Interviewer: The target is the CST complex subunit STN1 from asterids: MPLSRAEALGVVASRELKPDKFLKFIIDDGTGCITCILWLNQLHSPYFSRRNPSDVRLIANMATSFASQIQLGVVVRVRGRITAYRGPLQITVSDVVVERDPNVEILHWLECIKLAHFPD

The starting nanobody, numbered sequentially, is: QVQLQESGGGLVQAGGSLTLSCAVSGLISSITIMGWFRQAPGKEREFVAAILRSNDNTYYTDSVKGRFTISRDNAKNTVFLQMNSLKPEDTAVYYCAAAERPDLFGIVDSSSYDYWGQGTQVTVSS

The two are predicted to dock like this:
Amino acid sequence: MPLSRAEALGVVASRELKPDKFLKFIIDDGTGCITCILWLNQLHSPYFSRRNPSDVRLIANMATSFASQIQLGVVVRVRGRITAYRGPLQITVSDVVVERDPNVEILHWLECIKLAHFPD
Amino acid sequence: QVQLQESGGGLVQAGGSLTLSCAVSGLISSITIMGWFRQAPGKEREFVAAILRSNDNTYYTDSVKGRFTISRDNAKNTVFLQMNSLKPEDTAVYYCAAAERPDLFGIVDSSSYDYWGQGTQVTVSS
Repeated sequence: MPLSRAEALGVVASRELKPDKFLKFIIDDGTGCITCILWLNQLHSPYFSRRNPSDVRLIANMATSFASQIQLGVVVRVRGRITAYRGPLQITVSDVVVERDPNVEILHWLECIKLAHFPD
Repeated sequence: QVQLQESGGGLVQAGGSLTLSCAVSGLISSITIMGWFRQAPGKEREFVAAILRSNDNTYYTDSVKGRFTISRDNAKNTVFLQMNSLKPEDTAVYYCAAAERPDLFGIVDSSSYDYWGQGTQVTVSS
């Protein structure tokens, strides 16, 4: 399946943490819920076992930092790949920014309304 | 399309410093991340440092952290690698690289970068 990239902005509505495995969470973007997965298994995964240990540590540290920022009720902007492994479509996370400006959520909601009224 | 040209390499004694520059031209607005890689003789190319254009966040491999600094100058479209406290182990050809849409976790992978310079030799003598 070809991978495509996606960006989403919304409120973290649920989260399920499996330490050293993943953080699965749902964000509510005003039009629906988007399932996201952030992998946390870099230090223990066979997928990374042949890589430079310094590189793997850097990736693992970035993932841990993202996981600590993704808390219930926080507005986050998530980027990643759209994946469909054994279930509904989800974003496999590669970048997270916490949005602290309350107007960002309002502007995102307004953009969703514009898209619903003026679909291209 | 983007073109990258490195400069500033050379011979330096251990403990010394060098500044590498990477001039960037072409469709610069398409680039989200700039990085430096290096390749010593007989070894694989390895990640050194990267900088995100959106917020100037920087990332470094462990062996250069605290000694090397990546930075950029938007006015001149130039990326720099300041290398201090150089060691013979830093001897390598240094490459500037750029990516349009990298997976951030792929920041350490040379295959994630779309554009490359020709390389500049850095030799650190003891």

Designer: All structures and outcomes here come from a structural model, so they are plausible predictions rather than measurements.

Interviewer: The first candidate combines Y59W and D109Y. Binder Y59 rests on target L58 and M62, and D109 forms a salt bridge with target R51. Is the pair worth keeping?

Designer: No, predicted binding declines. No reliable pose emerges, so the lost salt bridge and the bulkier tryptophan are only suspects.

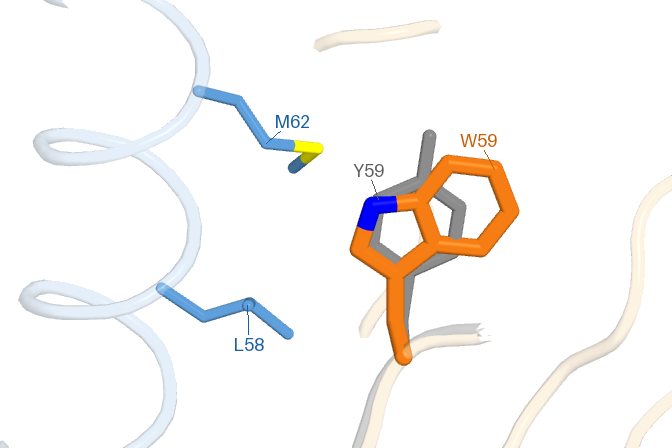
Y59W overlaid on the earlier pose, with the old side chain gray, the new one orange, and target L58 and M62 blue. These views use one predicted model apiece and draw its polar contacts as dashes; a bond that most other predictions lack is treated as absent in the text.

Interviewer: Binder V108, in CDR3, sits against target D55, L58 and I59. What happens to affinity with V108Y?

Designer: Predicted affinity falls sharply. The binder's placement becomes uncertain, perhaps because the ring cannot fit against that helix.

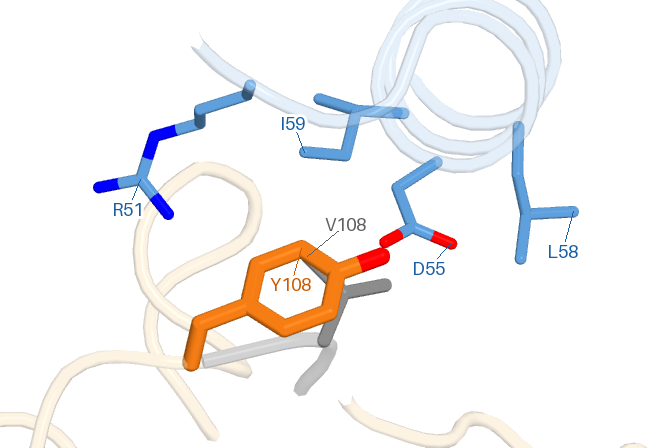
V108Y with target R51, D55, L58 and I59.

Interviewer: Binder R101 has no lasting contact, while F105 touches target I59. Do R101Q and F105W together favour binding?

Designer: They disfavour it in the model. Without a dependable pose, I cannot say which is responsible.

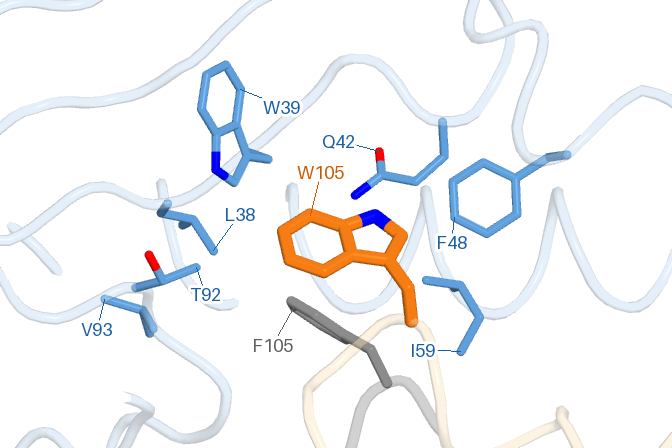
F105W with target L38, W39, Q42, F48 and I59.

Interviewer: Y59M and I107L replace two residues that touch target M62. Is my colleague right that this candidate binds more poorly?

Designer: Yes, by prediction. The pose is unclear; losing the aromatic ring may matter, but neither replacement is isolated.

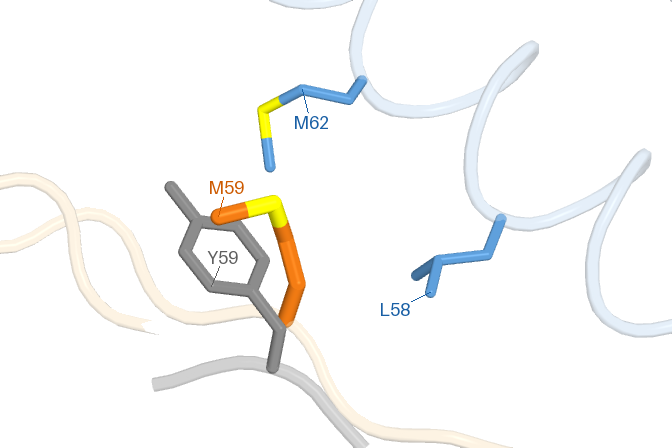
Y59M with target L58 and M62.

Interviewer: Binder L104 touches target M62, F66 and S94, and I107 touches M62. Would L104I with I107L be worth adopting?

Designer: Yes, modelled binding improves, and this becomes the baseline. I104 meets target A63, F66, S94 and D95, forming a backbone-to-backbone hydrogen bond with S94, while L107 covers M62 and F66. Together they probably seat CDR3 better between the hydrophobic helix face and the strand.

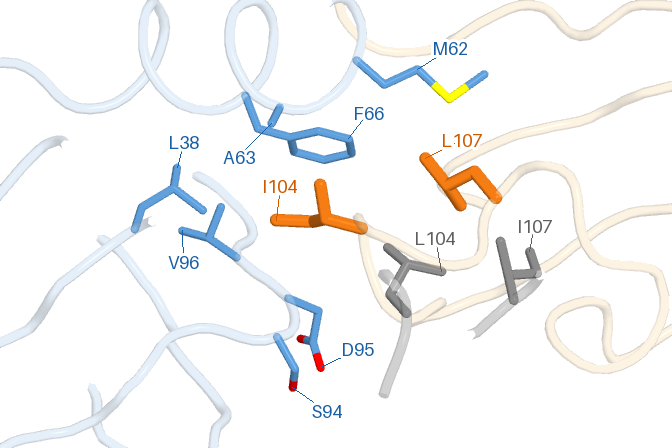
L104I and I107L with target M62, A63, F66, S94 and D95.

Interviewer: Binder L52, in CDR2, now leans on target F66. What does L52S do to affinity?

Designer: Computed affinity falls. Serine only grazes target D95, the pose shifts, and hydrogen bonds to target S65 and Q69 disappear. It is probably too small and polar to cover F66.

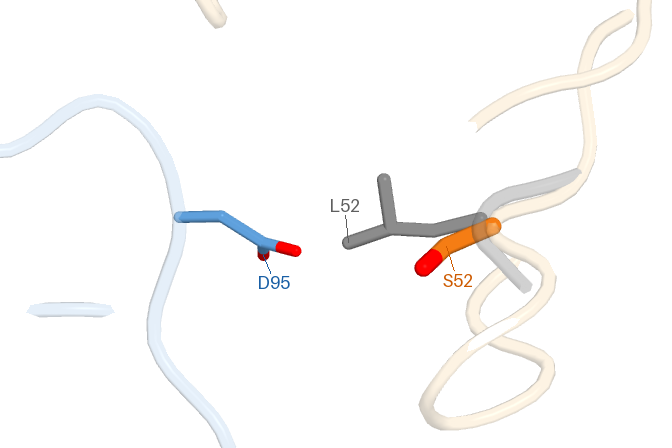
L52S near target D95, with the old binder overlaid on the new pose.

Interviewer: Binder S54 hydrogen-bonds to target Q69, and binder S110 has no regular partner. Do S54R and S110P favour binding or disfavour it?

Designer: They are predicted to favour it, and both join the baseline. In a shifted pose, R54 forms a salt bridge with target D95 and lies against V97, though near the target's positive R79. P110 just brushes target R51. The salt bridge plausibly helps, but proline could also stiffen the loop.

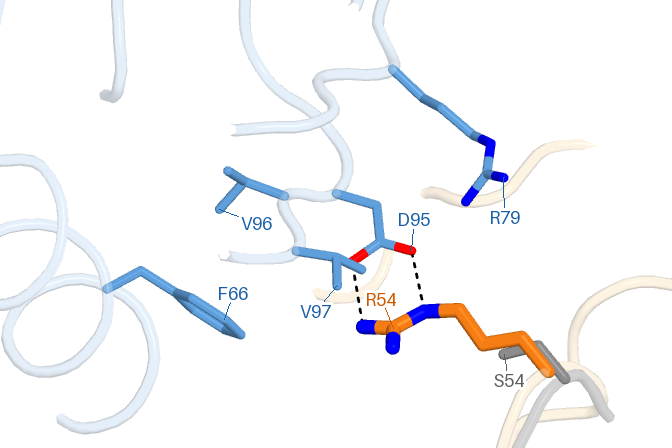
S54R with target R79, D95 and V97, the old binder overlaid on the new pose.

Interviewer: Binder I104 now touches target F66 and D95 and bonds to S94. My colleague expects the reversal I104L to weaken binding. Do you agree?

Designer: Yes, the prediction supports your colleague. Leucine keeps those contacts and adds target M62, so the contacts don't explain the decline.

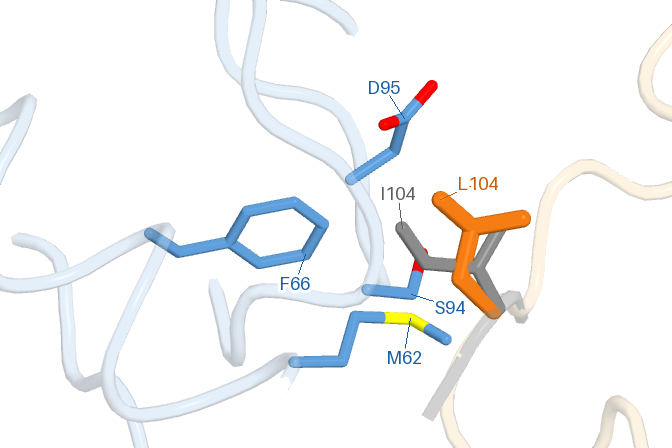
I104L with target M62, F66, S94 and D95.

Interviewer: I104Y replaces that same isoleucine, and P110E the proline beside target R51. Are they worth keeping together?

Designer: No, expected binding declines. Y104 makes the same contacts as leucine, and E110 finds no stable partner. Burying a hydroxyl or losing proline's rigidity might be the cost.

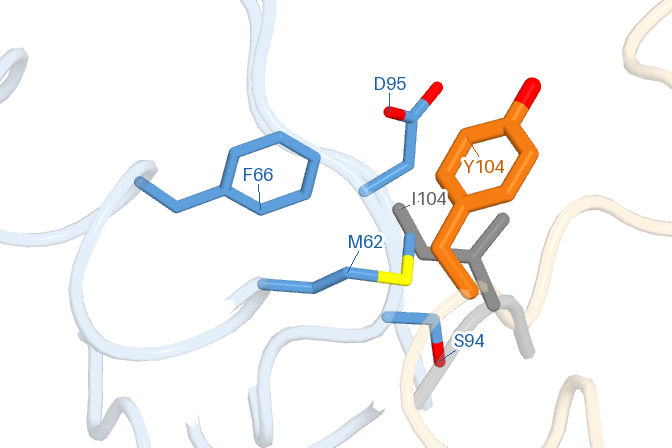
I104Y with target M62, F66, S94 and D95.

Interviewer: Binder D103 touches target S94, and V108 touches target D55 and I59. How does affinity respond to D103L with V108Y?

Designer: It drops steeply in the model, leaving no trustworthy pose. V108Y does similar damage alone, making it the likelier cause.

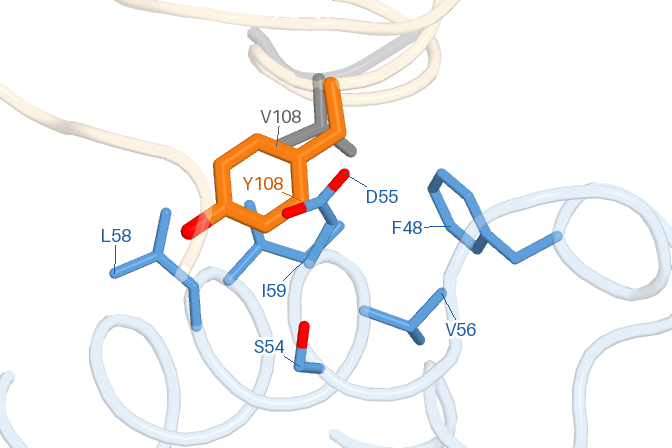
V108Y overlaid on the earlier pose, with target F48, D55, L58 and I59.

Interviewer: Binder P102 rests against target R79. Does P102F favour binding?

Designer: It does, by prediction, and enters the baseline. F102 lies against target D95, while binder F105 trades target M62 and F66 for Q42 and I59. The benefit may come from the new ring or from the loop resettling without proline.

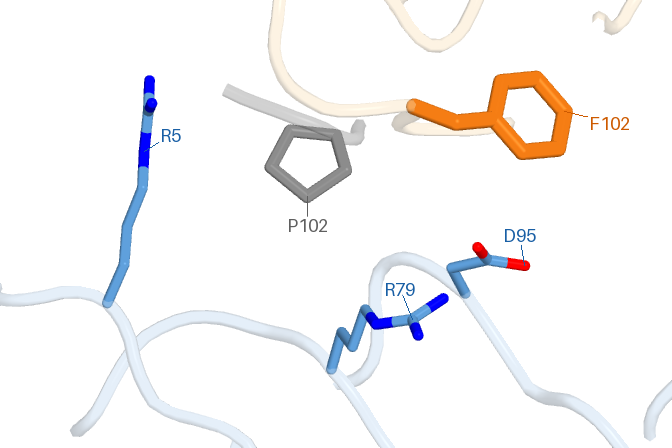
P102F with target R5, R79 and D95.

Interviewer: Binder R54 pairs with target D95 and touches V97. My colleague thinks R54Y binds more poorly than the baseline. Your opinion?

Designer: Your colleague is right: predicted binding is far weaker. Tyrosine keeps the V97 contact but loses the salt bridge, suggesting that this attraction outweighs any repulsion from target R79.

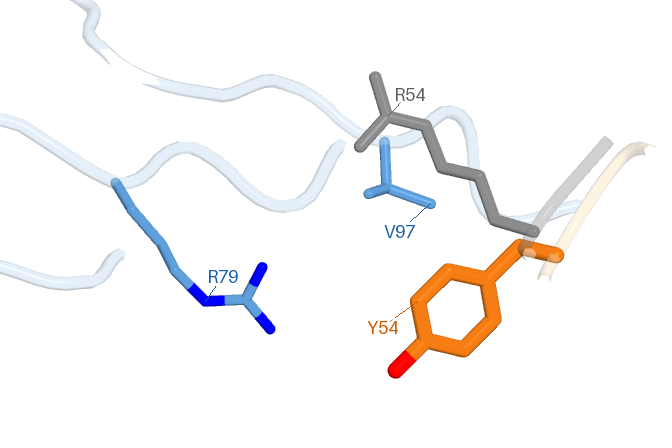
R54Y with target R79 and V97, the old binder overlaid on the new pose.

Interviewer: Binder N55 has no consistent contact, and R101 sits against the target's similarly charged R5. Would N55D with R101Y be worth adopting?

Designer: Not especially; computed binding barely changes, so the baseline stays. Binder D55 remains unengaged. Y101 touches target R5 and S94 and hydrogen-bonds to the G80 backbone. It is unclear why this, with the repulsion removed, brings no net gain.

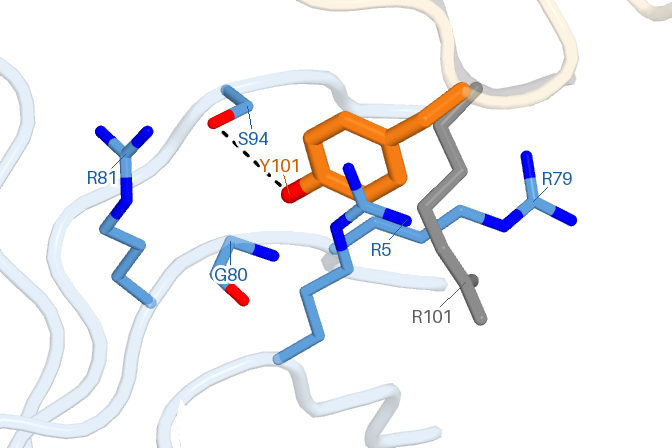
R101Y with target R5, G80 and S94.

Interviewer: Binder I104 currently contacts target M62, A63 and F66, besides bonding to S94. What happens to affinity with I104F?

Designer: Predicted affinity holds steady, and isoleucine stays. The ring keeps those contacts and reaches target L38 and I59, but binder F105 loses both. The neighbours may simply be exchanging the same surface.

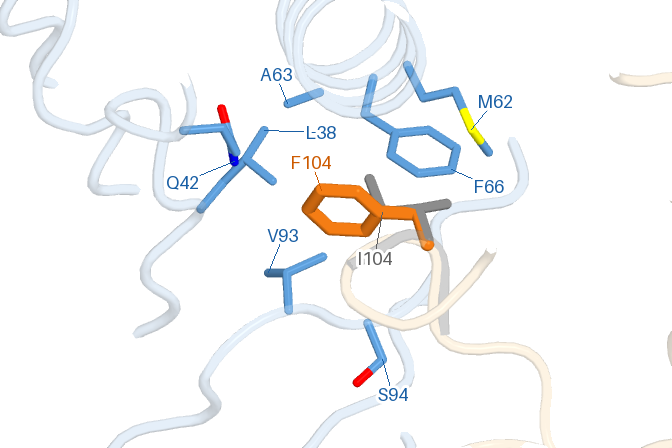
I104F with target L38, M62, A63, F66 and S94.

Interviewer: Binder V108 now touches target D55. Does V108L favour binding or disfavour it?

Designer: It disfavours modelled binding. Leucine touches target R51, D55 and I59 and gains a backbone hydrogen bond to R51, but binder L107 and D109 lose their packing against target L58 and R51 respectively. As with tyrosine, extra bulk probably disturbs the fit.

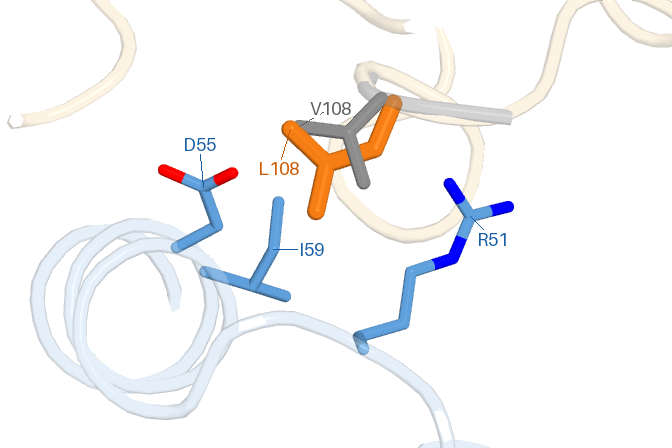
V108L with target R51, D55 and I59.

Interviewer: Which design is best overall?

Designer: The one carrying S54R, P102F, L104I, I107L and S110P, which has a confidently modelled interface and is predicted to bind far better than the start: QVQLQESGGGLVQAGGSLTLSCAVSGLISSITIMGWFRQAPGKEREFVAAILRRNDNTYYTDSVKGRFTISRDNAKNTVFLQMNSLKPEDTAVYYCAAAERFDIFGLVDPSSYDYWGQGTQVTVSS

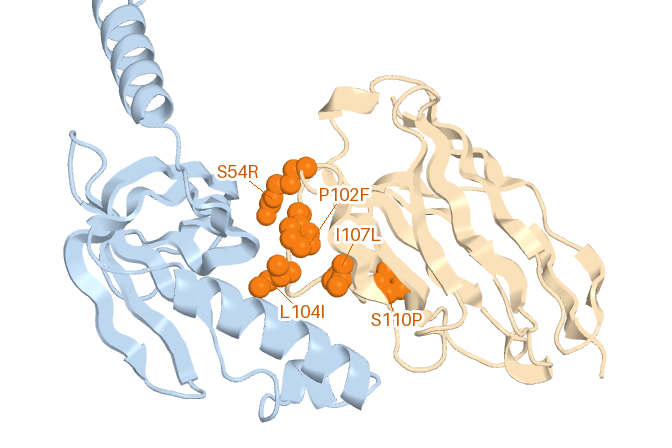
The final complex, with the target pale blue, the binder pale orange and the replaced side chains as orange spheres.

Interviewer: What does this target want from a binder?

Designer: The predictions favour hydrophobic cover for the target helix bearing L58, I59, M62, A63 and F66, supplied by binder Y59, I104, F105 and L107. Position 104 also bonds to the backbone of target S94, and does better with isoleucine or phenylalanine than with leucine. At binder 102, phenylalanine beats proline.

Around that core, they favour complementary charges: binder R54 for target D95 and, less certainly, binder D109 for target R51. They argue against enlarging binder V108, giving up the arginine at 54, or trading L52 for serine. Replacements at binder 59 and 105 also accompany weaker predicted binding, though only in pairs, so those cautions are tentative.